# Mutating an antibody Fv against a Streptomyces DUF2795 protein

The target is a DUF2795 domain-containing protein from Streptomyces.

Target sequence: MGKINNPIELQKALGGVDYPADRDTLVENAKKKGAKEEVVKELSALKKDRFDGPDDVSRAVFGKGG

Starting Fv, numbered sequentially along each chain: VH: QVQLVQSGAEMKKPGASVKVSCKASGYTLTHSVIHWVRQAPGQGLEWMGWIMFHIDKANYAQKFQDWVTMTRDTSINTAYMELRLRSDDTAVYYCARFDLGTDQIYLGDWGQGTLVTVSS VL: DIQMTQSPSFLSASVGDRVTITCRASQGIDDDLAWYQQKPGKAPKLLIYAASSLQRGVPSRFGGSGSGTEFTLTISSLQPEDFATYYCQQYYSLPLTFGPGTKVEIK

In silico complex, binder last:
């Protein structure tokens, strides 16, 4: 499983994002912030394409397994 | 400007449980991840796990997996850490938080700590 | 788990001295390193994140450097309020782990 389990990694990847944001914006921001490949991959694989805030992103990343 | 206020000190015996509360005032924890960190007397800091407030999702350090439960109550803006105590669990227990989507804080806000003393 | 070590364990210094504390990780952690100050009876206070970024409200005499496995915290001119214990902490992977601390004492 290549899923992120560290919310600090996600916060680092999403710093400076202006919301609402689409998936490609999150991915580009994560690359700009130097996020690990598994973080970029997880963001790229999100099925949802519109995020209204950082809690919306964290729900998509961490809430799937719960 | 978040203030995290924890419940008061506890004295317990081995085998009892303790439930430490961590309440924010002046801001909602809706976007927060709450980490729990403990410090035994004269010792360093040890991470116990985190709870994500908005989805009630917790992740525990393996050492604590069978012993700790982290919960939250959104209606009173409060996180909880409950631990089934052993004789070596005397420590100050801290809550600490950061909000997703900020680029300024990594565990920047800490509660004042709760001393839990376990005596046989 | 990523083990963190610090040196020295204790450091005796005078007001105005330059202080350097080192932190080492058992594996590469990029720049995912924070430094905390802790005074007796108080919670840790974040000083530095991302190895070298100064947290808001922290005096500019504090600085951090390093990447990979070796990191330093420097206090360029020690002040009376800086006598405390300093911890490094990695957030590269779970579990989050802290160094054992460096106590800075008045000479």
């Amino acid at each position: 499983m290549g899923k992120i389990n560290n919310p600090i990694e996600l916060q680092k990847a999403l710093g400076g994002v202006d919301y609402p944001a689409d998936r490609d914006t999150l991915v580009e921001n994560a690359k700009k912030k130097g996020a690990k490949e598994e973080v970029v991959k997880e963001l790229s694989a999100l099925k949802k394409d519109r995020f209204d805030g950082p809690d919306d992103v964290s729900r998509a990343v961490f809430g799937k397994g719960g | 400007q978040v203030q995290l206020v924890q419940s008061g000190a506890e004295m317990k015996k081995p085998g009892a449980s303790v439930k430490v509360s961590c309440k924010a005032s002046g801001y909602t924890l809706t976007h927060s991840v709450i980490h729990w960190v403990r410090q035994a007397p004269g010792q360093g800091l040890e991470w116990m796990g985190w709870i994500m407030f908005h989805i009630d999702k917790a992740n525990y350090a393996q050492k604590f997996q069978d012993w700790v439960t982290m919960t939250r109550d959104t209606s009173i803006n409060t996180a909880y850490m409950e631990l089934r105590l052993r004789s070596d669990d005397t420590a100050v227990y801290y809550c600490a938080r950061f909000d997703l989507g900020t680029d300024q804080i990594y565990l920047g806000d800490w509660g004042q700590g709760t001393l839990v003393t376990v005596s046989s | 788990d990523i083990q963190m070590t610090q040196s020295p364990s204790f450091l005796s210094a005078s007001v105005g001295d330059r202080v350097t504390i080192t932190c080492r990780a058992s594996q590469g952690i990029d720049d995912d390193l924070a430094w905390y100050q802790q005074k007796p009876g108080k919670a840790p206070k974040l000083l530095i994140y991302a190895a070298s970024s100064l947290q808001r409200g922290v005096p500019s005499r504090f600085g951090g450097s390093g990447s990979g496995t070796e990191f330093t915290l420097t206090i360029s001119s020690l002040q009376p309020e800086d006598f405390a214990t300093y911890y490094c902490q990695q957030y590269y992977s779970l579990p989050l782990t802290f160094g054992p601390g460096t106590k800075v004492e008045i000479k």

Every structure and every effect on binding here is computed rather than measured.

1. My prediction is that mutating heavy isoleucine 105 to phenylalanine and light aspartate 32 to isoleucine weakens binding relative to the starting design. Light Asp32 forms a salt bridge with target Lys12, which isoleucine cannot replace, while heavy Ile105 only grazes target Gln11. The variant has no reliable pose, so the lost charge is only my leading suspect, and the starting design remains the running best.

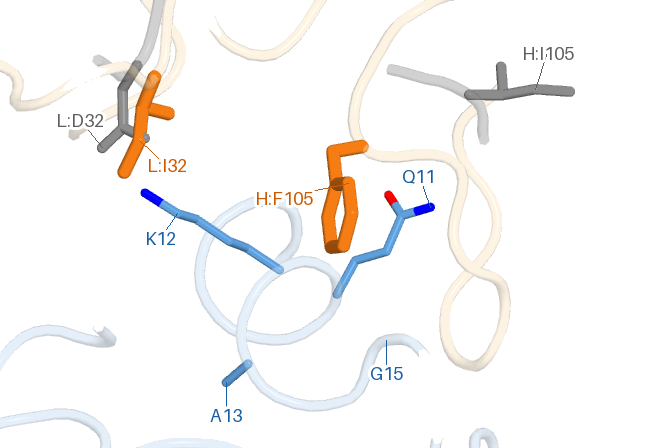
Heavy isoleucine 105 to phenylalanine and light aspartate 32 to isoleucine are overlaid on the earlier pose, with old side chains gray, new ones orange, and target Gln11, Lys12, Ala13 and Gly15 blue. Throughout, dashed lines are the polar contacts of just the one model drawn; a bond that most other predictions lack is treated as absent in the text.

2. The variant with heavy phenylalanine 98 to glutamine and light leucine 94 to tyrosine gives a predicted affinity loss and is dropped. Heavy Phe98 rests against target Pro7, Ile8 and Gln11, and light Leu94 against target Asn5 and Asn6. One contact thus loses an aromatic ring while the other must make room for one. With the new complex uncertain, this variant alone cannot say which matters.

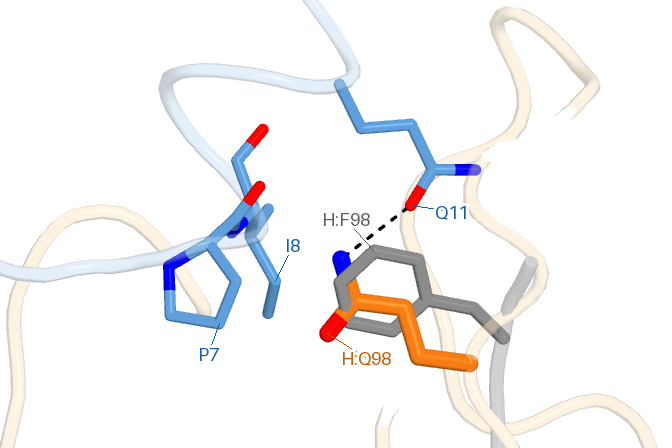
Heavy phenylalanine 98 to glutamine is shown beside target Pro7, Ile8 and Gln11.

3. Once light aspartate 31 to asparagine and light serine 93 to glycine are in the sequence, predicted affinity is about unchanged, and neither is kept. Light Asn31 gives up the salt bridge to target Lys12 and hardly reaches it, while light position 93 brushes target Asn6 with either residue. That bridge looks dispensable in this setting, perhaps because light Asp32 is still there to pair with the lysine.

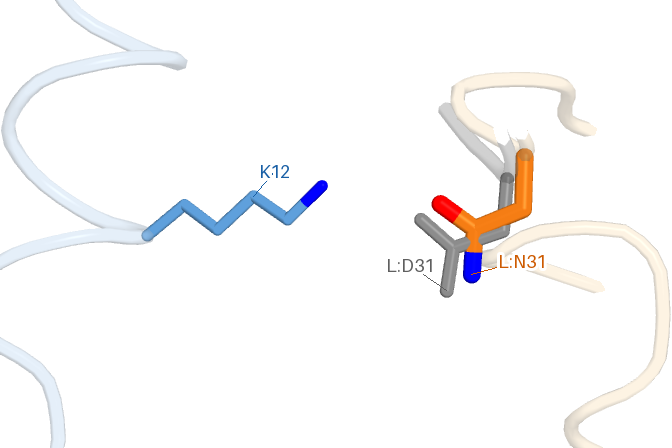
Light aspartate 31 to asparagine is shown with target Lys12.

4. The mutant with heavy leucine 100 to aspartate and heavy aspartate 103 to alanine is expected to bind less avidly than the running best. Heavy Leu100 skims target Gln11, Pro54 and Ser58, and heavy Asp103 has no lasting contact. Moving a negative charge along CDR-H3 might disturb the loop, but such faint contacts do not explain the loss, and the variant cannot be placed with confidence.

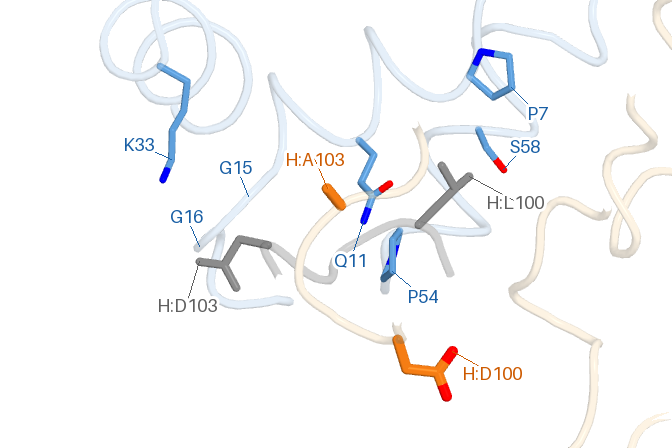
Heavy leucine 100 to aspartate and heavy aspartate 103 to alanine are overlaid on the earlier pose, near target Gln11, Gly15, Gly16, Pro54 and Ser58.

5. If the binder is given heavy threonine 30 to isoleucine and heavy phenylalanine 98 to glutamine, it is predicted to bind far better, and this becomes the running best. Heavy Gln98 still lies against target Pro7 and Ile8, and it adds hydrogen bonds to the Pro7 backbone and to Gln11, which a phenyl ring cannot offer. Nearby, heavy His35 now meets target Ile8, heavy Asp103 hydrogen-bonds to the target Gly16 backbone, and light Asp32 settles against target Lys12. Heavy position 30 makes no stable contact either way, so glutamine is the likelier cause, though it is not tested alone. That also casts suspicion on light Tyr94 in variant 2.

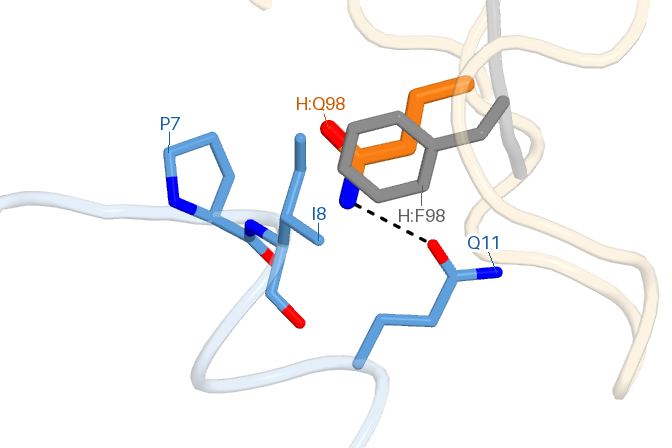
Heavy phenylalanine 98 to glutamine is drawn with target Pro7, Ile8 and Gln11.

6. Mutating heavy asparagine 59 to serine and light serine 93 to asparagine is predicted to be about neutral for binding, and the running best stands. Heavy position 59 loses a marginal contact with target Asn5, while light Asn93 gains a hydrogen bond to target Lys36. A new hydrogen bond often buys little when water can satisfy the same groups, which may be the case here.

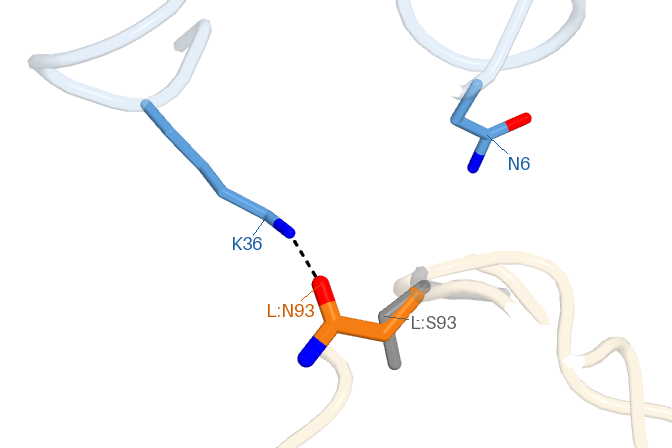
Light serine 93 to asparagine is shown near target Asn6 and Lys36.

7. I expect that heavy phenylalanine 53 to isoleucine with light leucine 94 to valine strengthens binding, and both are carried forward. Light Val94 keeps the packing against target Asn5 and Asn6 with a shorter side chain, consistent with a site too tight for tyrosine. Heavy position 53 stays out of the interface, but heavy Lys57 gains a hydrogen bond to the target Phe62 backbone. CDR-H2 may have settled differently, though either mutation could account for the gain.

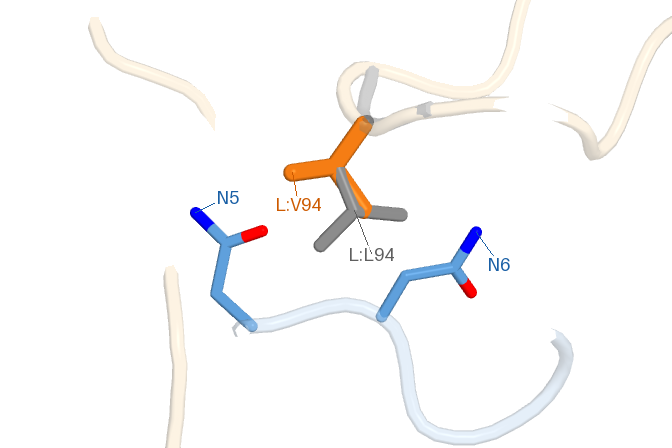
Light leucine 94 to valine is shown beside target Asn5 and Asn6.

8. The variant with heavy isoleucine 55 to threonine and light aspartate 31 to phenylalanine gives a large predicted affinity loss. Heavy Ile55 spans target Arg59 and Phe62, whereas the smaller, more polar threonine reaches only Arg59, and heavy Lys57 loses its bond to target Phe62. Light Phe31 offers no contact in place of the salt bridge to target Lys12. New packing by heavy His54 on target Arg59 and heavy Tyr106 on target Ile8 does not compensate. Given variant 3, I suspect the loosened hold on Phe62 or the new ring more than the missing charge.

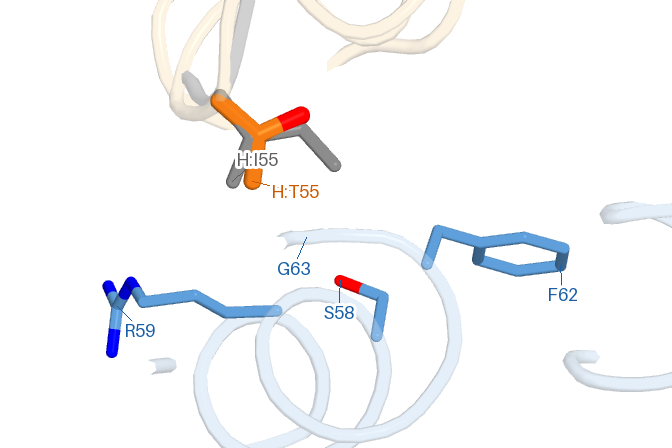
Heavy isoleucine 55 to threonine is shown with target Ser58, Arg59, Phe62 and Gly63.

9. Once heavy aspartate 99 to leucine and light tyrosine 92 to leucine are in the sequence, predicted affinity is much lower. Both original residues hydrogen-bond through their backbones, heavy Asp99 to target Gln11 and light Tyr92 to target Asn6 and Lys36, and the tyrosine also leans on Lys36. Leucine has the same backbone groups, so the original side chains may help position them, but there is no trustworthy pose to check.

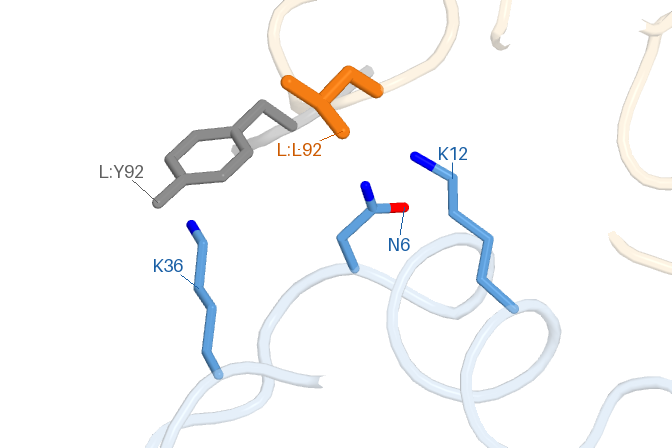
Light tyrosine 92 to leucine is shown with target Asn6, Lys12 and Lys36.

10. The mutant with heavy glutamine 98 to leucine and heavy glutamine 104 to glutamate is expected to bind far less avidly than the running best. Heavy Leu98 loses the hydrogen bonds to target Pro7 and Gln11 and only grazes Ile8 and Gln11. Heavy positions 102, 104 and 105 also let go of target Gln11, and 105 of Lys12. Instead, heavy Glu104 bonds to the target Gly16 backbone and heavy Asp103 pairs with target Lys33. I read this as CDR-H3 slipping, through loss of the amide at 98, the added charge, or both.

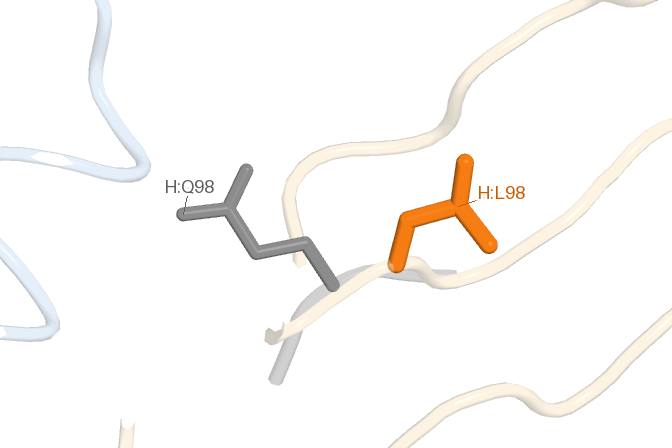
Heavy glutamine 98 to leucine is shown with the old binder overlaid on the new pose.

11. If the binder is given heavy asparagine 59 to threonine and light tyrosine 91 to phenylalanine, it is predicted to bind far worse. Light Phe91 still meets target Ile8 but loses the backbone hydrogen bond to target Asn6, and heavy Thr59 no longer brushes target Asn5. Heavy Trp50 gives up target Asn5 and Phe62, and heavy His35 leaves target Ile8, although CDR-H2 picks up other packing. Two conservative-looking mutations seem enough to shift the fit across both chains.

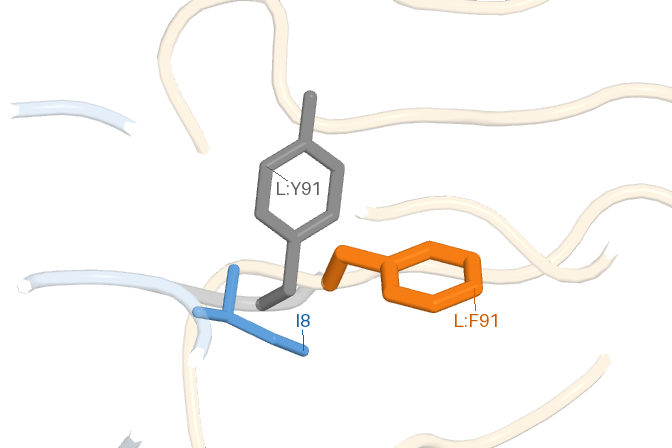
Light tyrosine 91 to phenylalanine is shown beside target Ile8.

12. Mutating heavy leucine 100 to threonine and light aspartate 32 to glutamine is expected to be very detrimental to binding, relative to the running best. Heavy Leu100 makes only glancing contacts with target Gln11, Pro54, Asp55 and Ser58, while neutral glutamine cannot keep light Asp32's salt bridge to target Lys12. No dependable pose emerges. The charge is an attractive explanation, but variant 4 also replaces the leucine and loses ground.

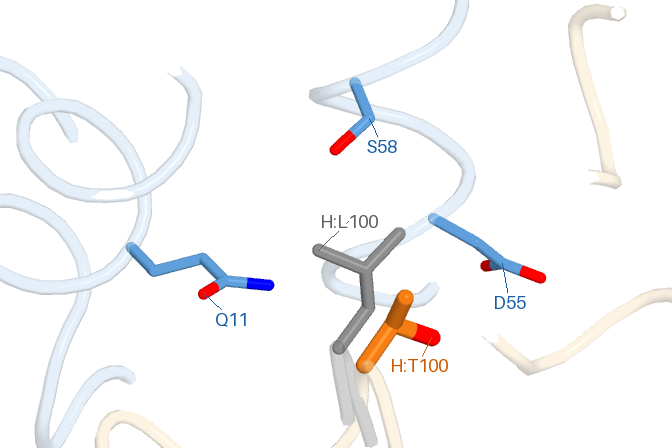
Heavy leucine 100 to threonine is shown near target Gln11, Asp55 and Ser58.

13. My prediction is that heavy aspartate 103 to glutamate with light aspartate 31 to glycine greatly weakens binding. Heavy Asp103 sits against target Gly15, where a longer side chain may fit poorly. Glycine removes light Asp31's bridge to target Lys12 and, unlike the tolerated asparagine, may also slacken CDR-L1. The modelled complex is too uncertain to separate these ideas.

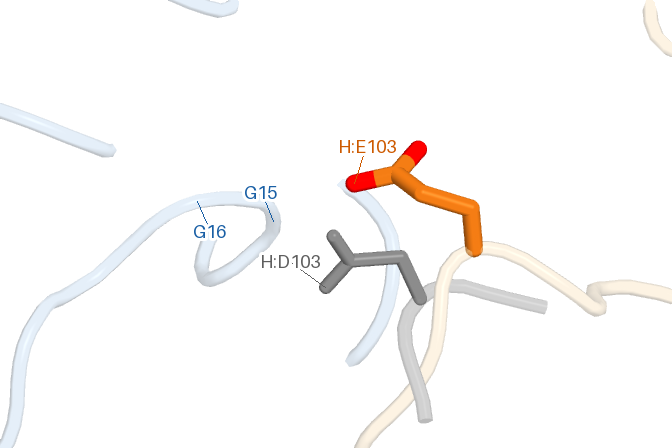
Heavy aspartate 103 to glutamate is shown with target Gly15 and Gly16.

14. The variant with heavy threonine 102 to serine and heavy isoleucine 105 to histidine gives a predicted affinity gain and becomes the running best. Heavy Ser102 keeps the backbone hydrogen bond to target Gln11. Heavy His105 retains the packing against target Gln11 and Lys12 and extends it to Ile8. A flat, polar ring plausibly suits this mix of polar and aliphatic surface, though the serine may contribute too.

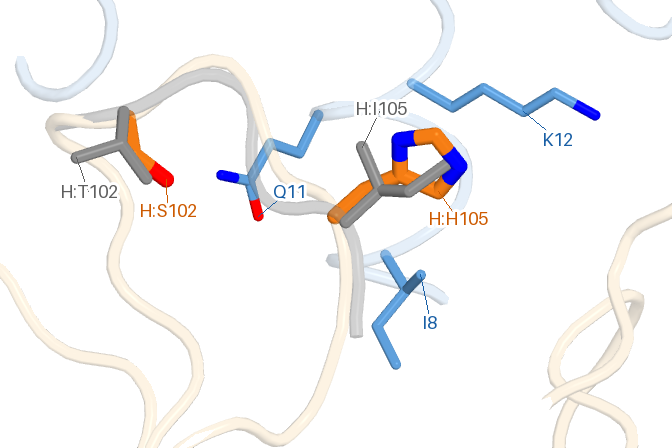
Heavy isoleucine 105 to histidine and heavy threonine 102 to serine are shown with target Ile8, Gln11 and Lys12.

15. Once heavy methionine 52 to threonine and light tyrosine 92 to arginine are in the sequence, affinity is expected to be much lower. Heavy Met52 lies across target Ser58 and Phe62, a reach threonine probably lacks. Light Tyr92 rests on target Lys36, so arginine would bring like charges together. Both explanations come from the old contacts, since the variant finds no convincing pose.

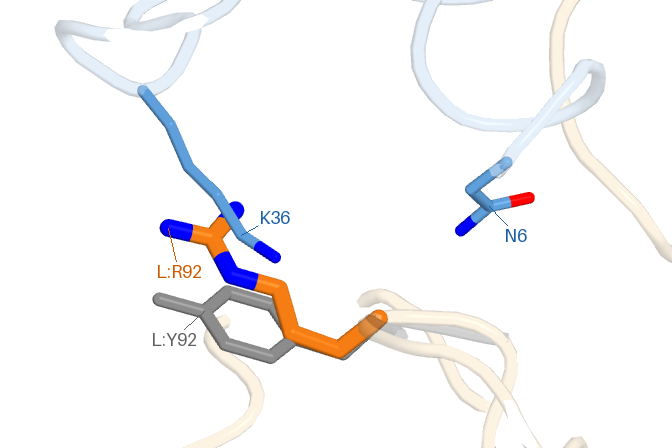
Light tyrosine 92 to arginine is overlaid on the earlier pose beside target Asn6 and Lys36.

16. The mutant with heavy aspartate 99 to glycine and light aspartate 32 to asparagine is expected to bind less avidly than the running best. Light Asn32 stays against target Lys12 but trades the salt bridge for a hydrogen bond. Heavy positions 98, 99 and 102 lose their hydrogen bonds to target Gln11, and heavy His54 its bond to target Ser58, while heavy Leu100 settles onto target Gln11 and Asp55. A more flexible CDR-H3 and a weaker pull on the lysine could both be at work.

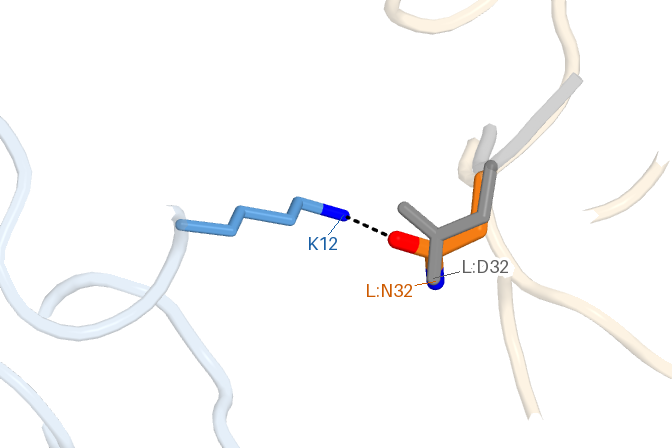
Light aspartate 32 to asparagine is shown beside target Lys12.

17. If the binder is given heavy histidine 54 to asparagine and heavy histidine 105 to aspartate, it is predicted to bind worse. Heavy Asn54 keeps the hydrogen bond to the target Asp55 backbone but loses the bond to Ser58 and the packing against Asp55 and Arg59. Heavy Asp105 falls away from target Ile8, Gln11 and Lys12 despite the lysine's opposite charge, although heavy Asp103 gains contact with target Gly15. The rings appear to supply surface that the smaller side chains lack.

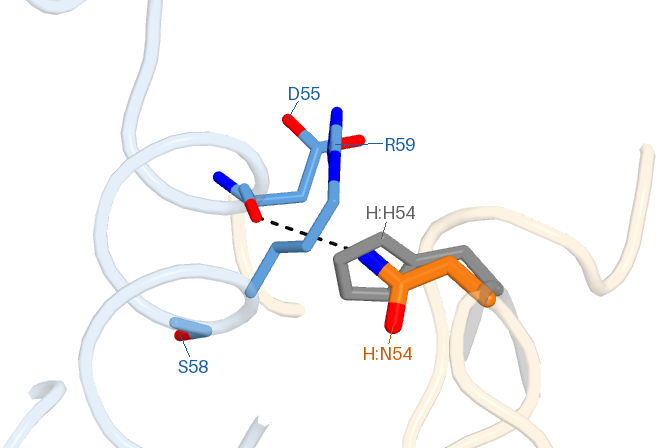
Heavy histidine 54 to asparagine is shown with target Asp55, Ser58 and Arg59.

The best design overall is variant 14, which has a confidently modelled interface and is predicted to bind far better than the start. Its heavy chain carries threonine 30 to isoleucine, phenylalanine 53 to isoleucine, phenylalanine 98 to glutamine, threonine 102 to serine and isoleucine 105 to histidine, and its light chain carries leucine 94 to valine.

Final sequence: VH: QVQLVQSGAEMKKPGASVKVSCKASGYTLIHSVIHWVRQAPGQGLEWMGWIMIHIDKANYAQKFQDWVTMTRDTSINTAYMELRLRSDDTAVYYCARQDLGSDQHYLGDWGQGTLVTVSS VL: DIQMTQSPSFLSASVGDRVTITCRASQGIDDDLAWYQQKPGKAPKLLIYAASSLQRGVPSRFGGSGSGTEFTLTISSLQPEDFATYYCQQYYSVPLTFGPGTKVEIK

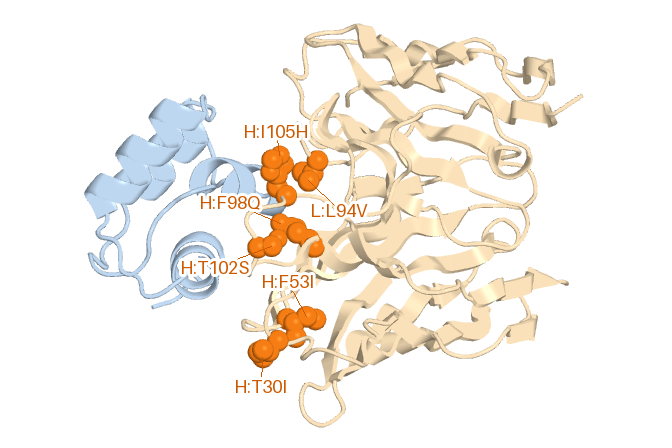
The whole final complex is shown with the target pale blue, the binder pale orange, and the side chains that differ from the start as orange spheres.

The predictions favor a binder that combines packing with hydrogen bonds along the target helix from Pro7 to Lys12. That means glutamine at heavy 98, histidine at heavy 105, and a CDR-H3 whose backbone meets target Gln11 at positions 99, 102 and 104. Target Lys12 is best served by aspartate at light 32, while light 31 tolerates asparagine, at least in the starting design. Around target Asn5, Asn6, Ile8 and Lys36, the preference is for tyrosines at light 91 and 92 and a compact aliphatic residue at light 94. Along the target helix from Asp55 to Phe62, it is for heavy His54 and the large nonpolar surfaces of heavy Trp50, Met52 and Ile55.

The predictions argue against shrinking those CDR-H2 side chains, neutralizing light Asp32, putting a purely hydrophobic residue at heavy 98, or adding bulk at light 94. They also discourage replacing heavy Asp99, heavy Leu100 or either of those light-chain tyrosines, even where a contact is faint or runs through the backbone. Because every variant pairs two mutations, each preference at a single position remains an inference.